The target was an HTH luxR-type domain-containing protein from a Bacteroidota bacterium.

Target sequence: MEAKKVIIATESYIANQGFHLIFNKLRYCQVIDKAINFDGLVEILNQQETDIILISSSLFNVPGNLNKLIHQLGNTHPQLIAYLPNPDEVLENSNLFTEIIRHEDSKEKIIDTLNKIVKSLKGNHDENESSEISEREKDILKQVALGHTNNEIAERLFISAHTVITHRKKITKKLGIKSVSGLTVYAIINGLVEMEDIGEKV

Starting nanobody, numbered sequentially along its chain: EVQLVESGGGLVQAGGSLRLFCAASGFTLGDYPVAWLRQAPGKRREWVALILTSGTTFYADSVKDRFTISRDNAKNTVSLQMNSLKPEDTAIYFCARISKNGRALWGQGTQVTVSS

Computed backbone of the complex, before any changes:
Amino acid sequence: MEAKKVIIATESYIANQGFHLIFNKLRYCQVIDKAINFDGLVEILNQQETDIILISSSLFNVPGNLNKLIHQLGNTHPQLIAYLPNPDEVLENSNLFTEIIRHEDSKEKIIDTLNKIVKSLKGNHDENESSEISEREKDILKQVALGHTNNEIAERLFISAHTVITHRKKITKKLGIKSVSGLTVYAIINGLVEMEDIGEKV
Amino acid sequence: EVQLVESGGGLVQAGGSLRLFCAASGFTLGDYPVAWLRQAPGKRREWVALILTSGTTFYADSVKDRFTISRDNAKNTVSLQMNSLKPEDTAIYFCARISKNGRALWGQGTQVTVSS
């Protein structure tokens, strides 16, 4: 599946770099540009289409800017993520934004929010309706067979630990295998791991 | 001390048979899935046969119908009966348990050499 194009627009250079780094860890998306002000965002949108726009309230709360953004998008319908950098900020016009990221949000919540948007653009095709192990579930299973904890799997796959647990429950239900050793055997016989990669020292 | 010891290896002519044994000390082998692995010269260690705690068995395609893995819980052993041996079966054979954390523990191995 083709990577989803992301534009990041906040007034903060550091926040732009932080979000760029976070998006780059997500496998299904690519940051194509960043803007530090609204005029810069408009200029980028004149030249390129995008799938996702993360925009801070400091840019869209300026009177007229939100209407100008909607006009600039024309026929395109990118997913809009509102970034609210101030504590306890209230979002008006929430119906225009697919998701909200707040100043006080935890690492886990931010990661879940971003994965949800990226997955919704991809996952409309193939997830959760099959009795077969999905590609994401195979990624989890491989990490389990390599001996990683839920937290280690979360870091390696850039998902929350809660999401790891949810996927492991689905794998258990689909395969009827509850033990880690049983899941490792499944991974071995299905070629998801090599024996050399799972050995303990002797 | 937890330990696995492989035995029964040796030199055999092509078409012959050999039985390998895996003995466990320090733990109950019947509580774990057990695999036979092999490592040919210059190659990676690969699984060839596997037996679950339930007794269900699996075989790599290369040895299917020629090798039989079995378990003797009274003796705390697992064995590998190897029939119709080919020169390609020449390798060091290891017995491995799949630990509860999903890692594999194996011993020092036993050499099997099949001459043409």
């Amino acid at each position: 599946m083709e990577a989803k194009k992301v534009i990041i627009a906040t007034e903060s250079y550091i926040a732009n770099q932080g979000f760029h780094l976070i998006f780059n860890k997500l496998r299904y998306c690519q940051v194509i540009d960043k803007a530090i002000n609204f005029d810069g965002l408009v200029e980028i949108l004149n030249q390129q289409e995008t799938d996702i726009i993360l925009i801070s309230s400091s840019l869209f709360n300026v009177p007229g800017n939100l209407n100008k953004l909607i006009h600039q998008l024309g026929n395109t319908h990118p997913q809009l993520i509102a970034y609210l950098p101030n504590p306890d900020e209230v979002l008006e016009n929430s119906n225009l934004f697919t998701e909200i990221i707040r100043h006080e949000d935890s690492k886990e919540k931010i990661i879940d929010t971003l994965n949800k948007i990226v997955k919704s653009l991809k996952g409309n095709h193939d997830e959760n309706e099959s009795s077969e192990i999905s590609e994401r579930e195979k990624d989890i299973l491989k990490q389990v067979a390599l001996g990683h904890t839920n937290n280690e799997i979360a870091e390696r796959l850039f998902i929350s630990a809660h999401t790891v647990i949810t996927h492991r429950k689905k794998i258990t239900k689909k395969l009827g295998i509850k033990s880690v050793s049983g899941l490792t055997v499944y991974a071995i016989i299905n070629g998801l791991v090599e024996m050399e990669d799972i050995g303990e020292k002797v | 001390e937890v330990q696995l010891v492989e035995s029964g290896g040796g030199l055999v002519q092509a078409g012959g048979s050999l039985r390998l044994f895996c003995a466990a000390s320090g733990f109950t082998l019947g509580d774990y899935p057990v695999a036979w692995l092999r490592q040919a010269p210059g190659k990676r260690r690969e699984w060839v046969a596997l037996i679950l705690t339930s007794g269900t068995t699996f075989y790599a395609d290369s040895v299917k119908d020629r090798f039989t893995i079995s378990r003797d819980n009274a003796k705390n052993t697992v064995s590998l009966q190897m029939n119709s041996l080919k020169p390609e079966d020449t390798a060091i054979y290891f017995c491995a348990r799949i630990s509860k954390n999903g890692r594999a523990l194996w011993g020092q191995g036993t050499q099997v050499t099949v001459s043409s």

Every structure and binding outcome described here was computed, and none was measured.

The first round combined F58→Y in the nanobody's CDR2 with S99→F and L105→D in CDR3, and predicted affinity hardly moved. Y58 kept the old phenylalanine's contact with target I189 and also reached V185, while F99 only grazed the target, as the serine had. D105 rested against target V202, and framework W106 gained backbone hydrogen bonding with E200, but binder R103 lost its contacts with G199 and E200. Gains and losses may have cancelled, and the starting design remained the running best.

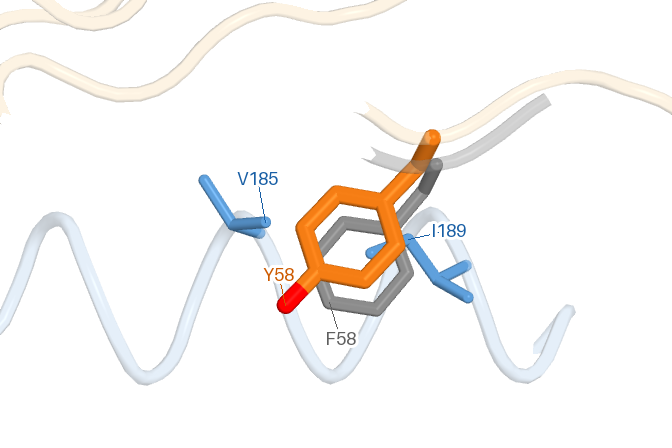
F58→Y is shown beside target V185 and I189, with the old side chain in gray, the new one in orange and target residues in blue. Throughout, dashed lines are the polar contacts of just the one model drawn; some don't hold up in repeat predictions, and the text doesn't count them.

Round 2 paired K100→S with A104→Y, both in CDR3, and was predicted to diminish binding sharply. Binder K100 had only brushed the target, whereas A104 lay against target I198 and hydrogen-bonded, backbone to backbone, with I198 and E200. The variant could not be placed reliably on the target. A tyrosine may have been too bulky for so close an approach, though the two mutations were not separated.

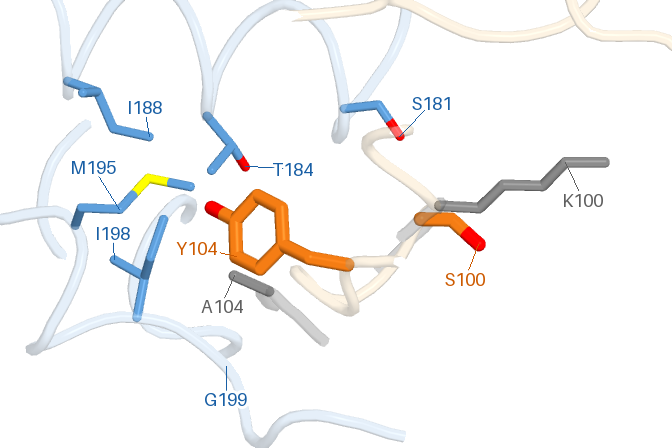
A104→Y and K100→S are shown with target S181, T184, I188, M195, I198 and G199.

In round 3, L52→I in CDR2 and A104→L were together expected to enhance affinity, and this design became the running best. I52 touched target V185 just as leucine had. L104 preserved the backbone pairing with target I198 and E200 and extended its side chain to I188. Binder R45 also gained contact with M195, although R44 lost a salt bridge to D197. Fuller hydrophobic packing at 104 was a plausible explanation, but neither mutation was tested alone.

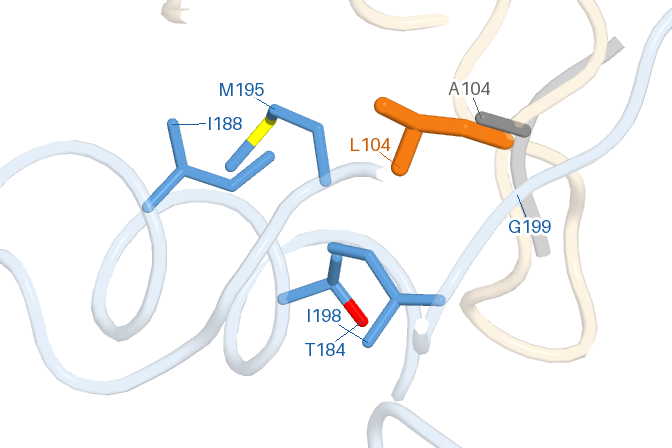
A104→L is shown among target T184, I188, M195, I198 and G199.

Predicted affinity fell steeply in round 4, with G102→Y and L104→T. In the running best, the backbone of CDR3 residue G102 formed a hydrogen bond with target T184, and L104 lay against I188 and I198. No dependable complex emerged for the variant. An aromatic ring could have crowded the glycine's site, and the shorter, polar threonine could have given up hydrophobic contact.

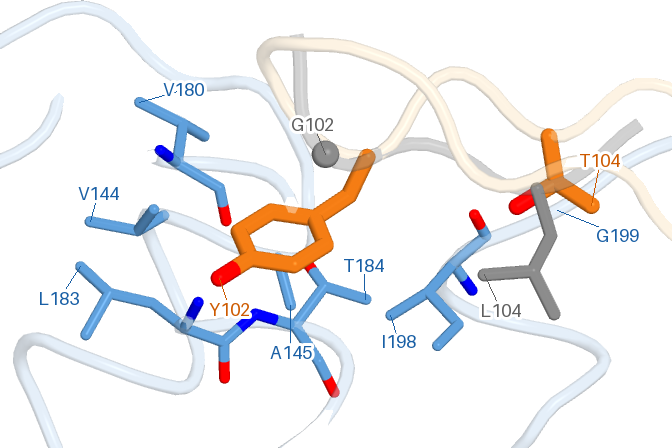
G102→Y and L104→T are overlaid on the earlier design's pose, near target V144, A145, T184 and I198.

Round 5 introduced L50→P in CDR2 and L105→Y, leaving predicted affinity about level and the running best unchanged. P50 still met target V185, and Y105 lay along E200 and V202 as leucine had. Binder R103 lost its hydrogen bond to L146 and its contact with G147. Both mutated positions seemed to tolerate quite different shapes.

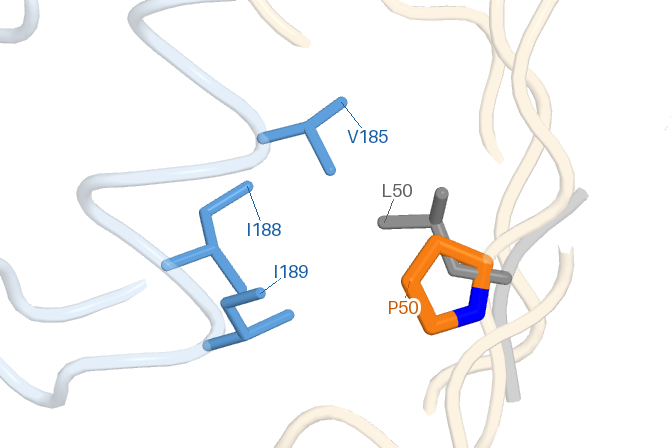
L50→P is shown next to target V185, I188 and I189.

The three CDR3 mutations of round 6, N101→V, G102→H and L105→W, were expected to reduce affinity greatly. N101 had only skimmed target V144, G147 and V180, and position 105 had already accepted an aromatic ring. With no trustworthy pose to inspect, suspicion fell mainly on the histidine, which put bulk where the G102 backbone had approached target T184.

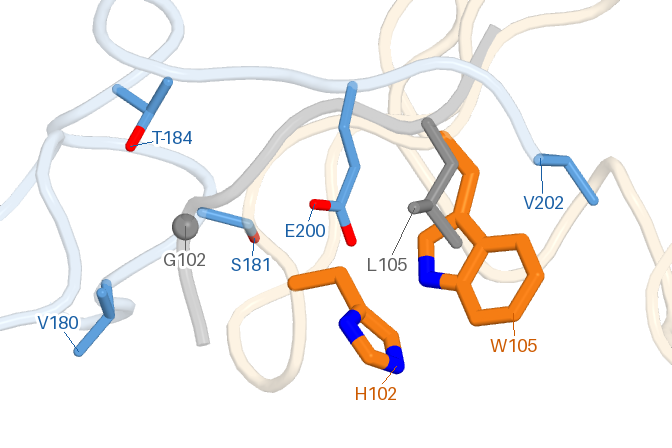
G102→H and L105→W are superimposed on the earlier design's pose, with target V180, S181, T184, E200 and V202.

Round 7 tried I98→S with G102→M, and predicted affinity dropped far below that of the running best. The prediction did not settle on a binding mode. Serine would have removed much of the surface that CDR3 residue I98 pressed against target S181 and T184, while methionine again added a side chain at 102. Either could have been responsible.

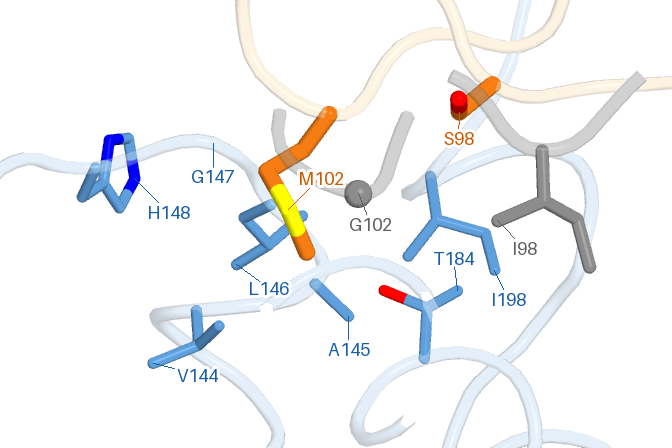
G102→M and I98→S are laid onto the earlier design's pose, near target V144, A145, G147 and T184.

G102→L, made alone in round 8, was predicted to diminish binding severely. This single substitution, at the residue whose backbone had bonded to target T184, was enough to leave the complex without a reliable pose. Glycine takes up little room and allows backbone angles that other residues disfavor, and the loop probably depended on one or both properties.

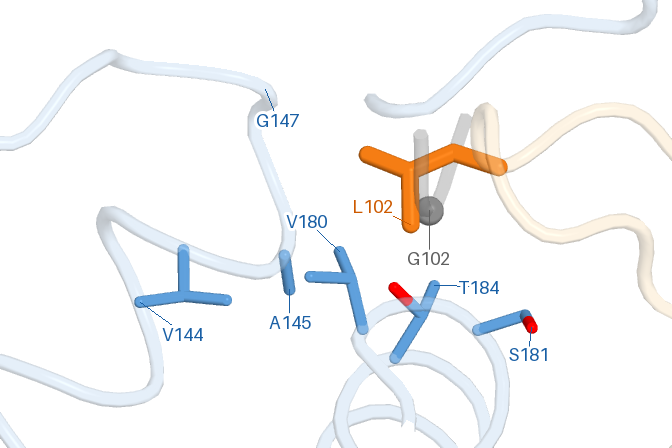
G102→L is shown with target V144, A145, G147, V180, S181 and T184.

Round 9 made the single mutation L50→I, which was predicted to boost binding and was carried forward. Leucine had contacted target V185, and isoleucine reached I188 as well. Binder F58 also came against V185, while framework W47 lost a hydrogen bond to the I188 backbone. Since the two side chains are isomers, the benefit probably came from shape, with the branch nearer the backbone better suiting this hydrophobic helix face.

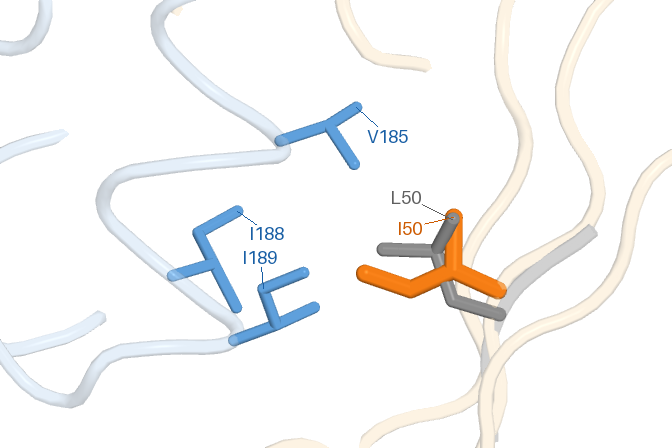
L50→I is shown against target V185, I188 and I189.

With I52→M, G102→A and L105→I in round 10, predicted affinity fell. M52 kept the contact with target V185, and I105 kept V202 but not E200. A102 touched target A145 and lacked the glycine's hydrogen bond to T184. Binder R103 lost its bond to L146, R45 its salt bridge to E196, and I50 its contact with I188. Alanine thus allowed a pose where larger residues had not, but even a methyl group may have displaced the loop. The round 9 design remained the running best.

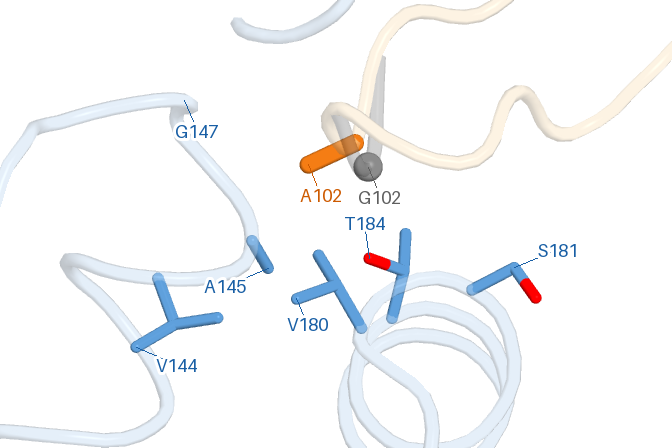
G102→A is shown near target V144, A145, G147, V180, S181 and T184.

Round 11 brought together I98→F, G102→Y and L104→R, and was expected to reduce affinity drastically. No credible arrangement of the two proteins was found. Replacing the glycine could have sufficed, given round 8. The added bulk beside target S181 and T184, and the charge introduced beside I188 and I198, could not be judged separately.

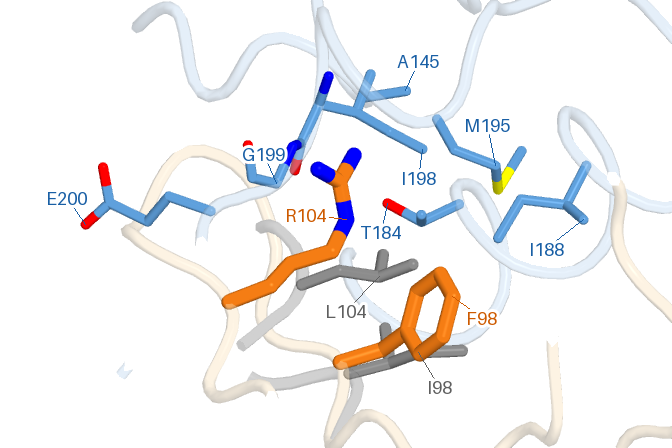
L104→R and I98→F are overlaid on the earlier design's pose, with target T184, I188, M195 and I198.

In round 12, the CDR1 mutation P33→Y left predicted affinity essentially unchanged and was not kept. Tyrosine covered target S181 and V185, as proline had, and binder S99 gained a backbone hydrogen bond to S181. However, I50 lost contact with target I188 and I52 with V185, so the larger ring appeared to trade one set of contacts for another.

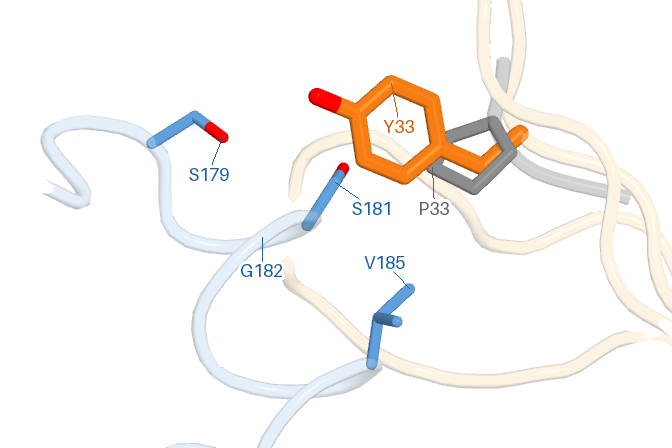
P33→Y is shown beside target S179, S181, G182 and V185.

Round 13 tested L104→Q alone, and predicted affinity fell a long way. Glutamine still touched target I198 and hydrogen-bonded to its backbone, but the contact with I188 and the backbone-to-backbone pairing with I198 and E200 were gone. Binder R45 also lost its hold on M195 and E196. A polar amide seemed poorly suited to the space between the target's isoleucines, where it would shed water with little compensation.

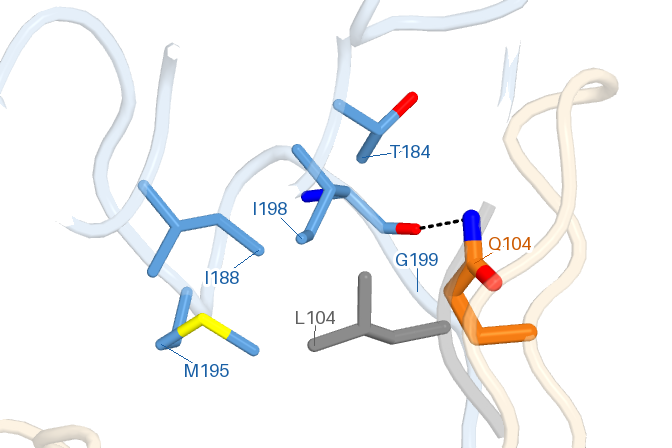
L104→Q is shown among target T184, I188, M195, I198 and G199.

P33→R and R103→Y, in round 14, were predicted to diminish binding greatly. CDR3 residue R103 had hydrogen-bonded to the backbones of target L146 and D197 while lying against G147 and I198. The variant's placement was too uncertain to read contacts from. Tyrosine probably could not reproduce that bridge, although a new charge at binder position 33, beside target V185, may also have hurt.

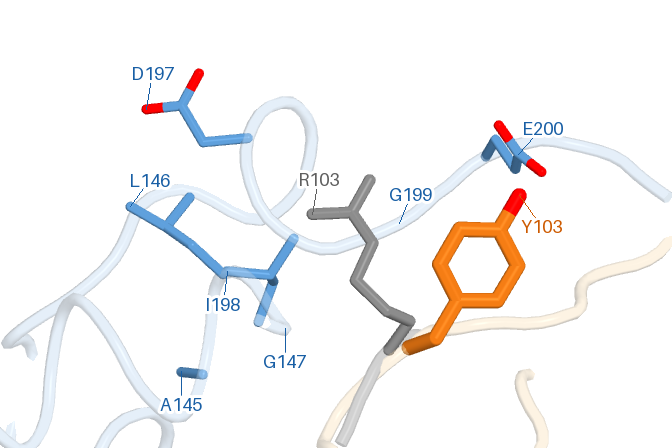
R103→Y is superimposed on the earlier design's pose, near target L146, G147, D197 and I198.

Round 15 combined F58→G, R103→N and L105→I, and a large reduction in affinity was expected. Again, no convincing complex was obtained. Glycine removed the ring that had covered target V185 and I189, and asparagine was probably too short to span L146 and D197 as arginine had. The loss could not be assigned to any one mutation.

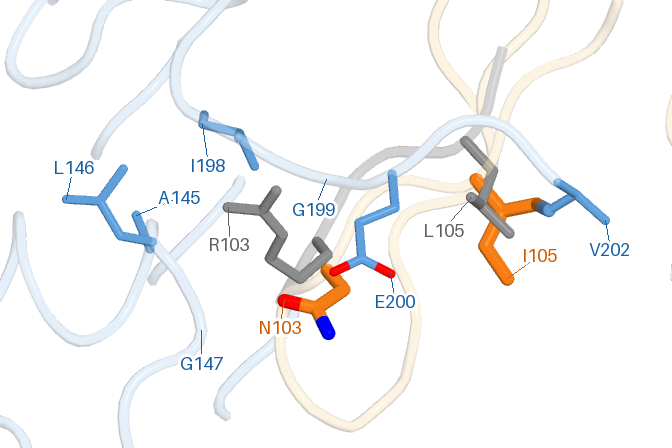
R103→N and L105→I are shown with target L146, G147, I198, E200 and V202.

L104→P, alone in round 16, was expected to reduce affinity. Proline made hydrophobic contact with target M195 and I198 but lost I188 and the backbone pairing with I198 and E200. It has no amide hydrogen to donate, which probably helped break that pairing. The framework also rearranged its contacts, with binder R44 switching its salt bridge from target E194 to D197 and R45 losing its own to E196.

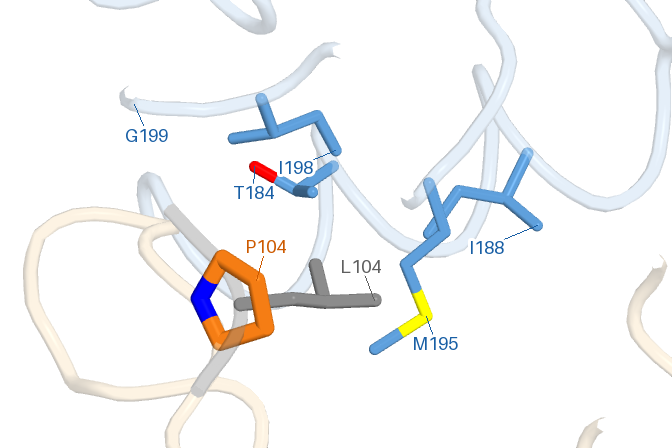
L104→P is shown with target T184, I188, M195, I198 and G199.

Predicted affinity also fell in round 17, which joined I52→L and R103→K to L104→P. L52 still met target V185, and P104 behaved as in the previous round. K103 touched target G199 but made none of arginine's hydrogen bonds to L146 and D197, suggesting that positive charge alone did not preserve them. Because the proline was unfavorable by itself, the cost of the lysine remained unclear.

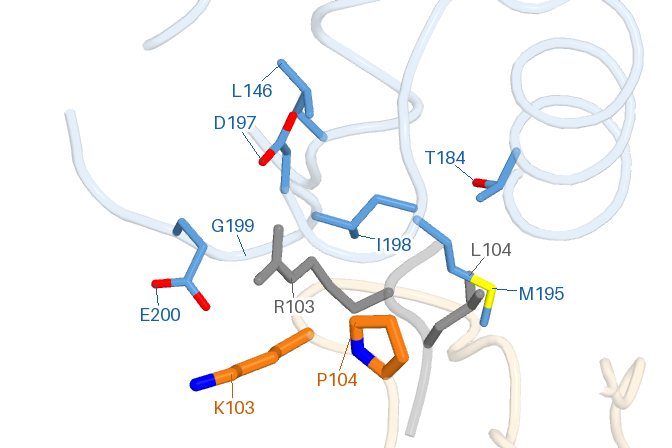
R103→K and L104→P are shown near target L146, M195, D197, I198 and G199.

Round 18 combined P33→Y, S54→D in CDR2 and N101→V. The set was predicted to boost binding and became the running best. Y33 lay against target S181 and V185, with the same nearby gains and losses as in round 12. D54, like the serine before it, made no lasting contact, and V101 only brushed target V144, G147 and V180. Binder R103, however, gained backbone pairing with A145 and contact with L146, while G102 lost its hydrogen bond to T184. Since P33→Y alone had been neutral, the gain probably required at least one of the other mutations, whose own contacts did not explain it.

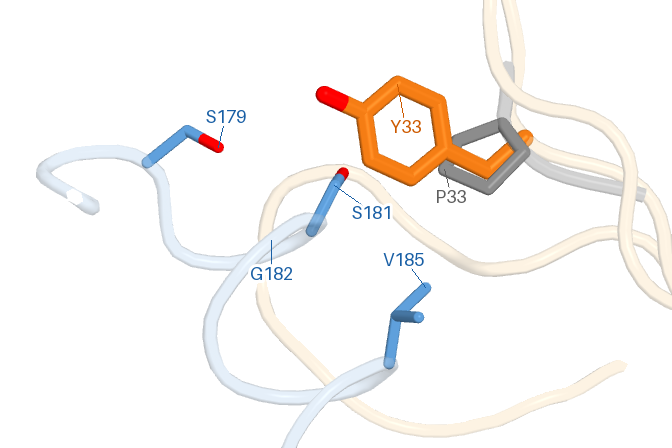
P33→Y is shown with target S179, S181, G182 and V185.

This design was the best overall, carrying P33→Y, L50→I, L52→I, S54→D, N101→V and A104→L. Its interface was modelled with confidence, and its predicted affinity was far above that of the starting nanobody.

Final sequence: EVQLVESGGGLVQAGGSLRLFCAASGFTLGDYYVAWLRQAPGKRREWVAIIITDGTTFYADSVKDRFTISRDNAKNTVSLQMNSLKPEDTAIYFCARISKVGRLLWGQGTQVTVSS

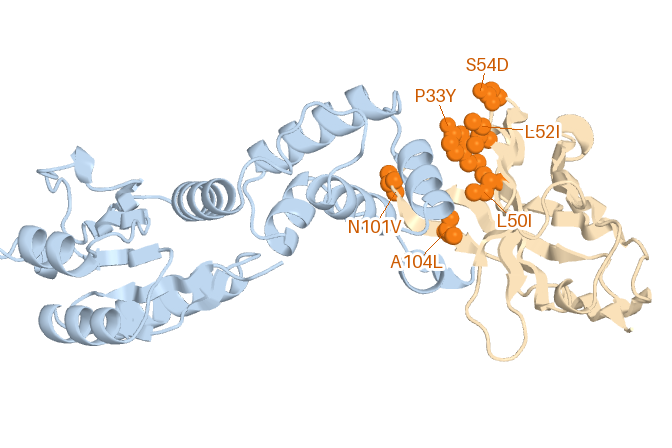
The whole final complex is shown with the target in pale blue, the binder in pale orange and the side chains that differ from the start as orange spheres.

The predictions favored a binder that covered the target's helix face at S181, T184, V185, I188 and I189 with hydrophobic and aromatic side chains. Binder Y33, W47, I50, F58 and I98 did this, with isoleucine preferred to leucine at 50. They also favored backbone pairing with the target's C-terminal stretch, through binder L104 to I198 and E200 and through W106 to E200 and V202. Position 104 was best served by a nonpolar residue with a free backbone amide, such as leucine, which reached both I188 and I198. Framework L37, R45 and W106 covered target M195, and R44 formed a salt bridge with E194.

Within CDR3, the predictions favored glycine at 102, probably for its size or flexibility, since its hydrogen bond to target T184 proved dispensable. Arginine at 103 linked target A145 and L146 to D197 and I198, although its replacements were only tested alongside other mutations. Positions 99 and 105 appeared more permissive. The changes to avoid, on these predictions, were a side chain at 102, especially a large one, and glutamine or proline at 104, with weaker evidence against giving up I98, F58 or R103.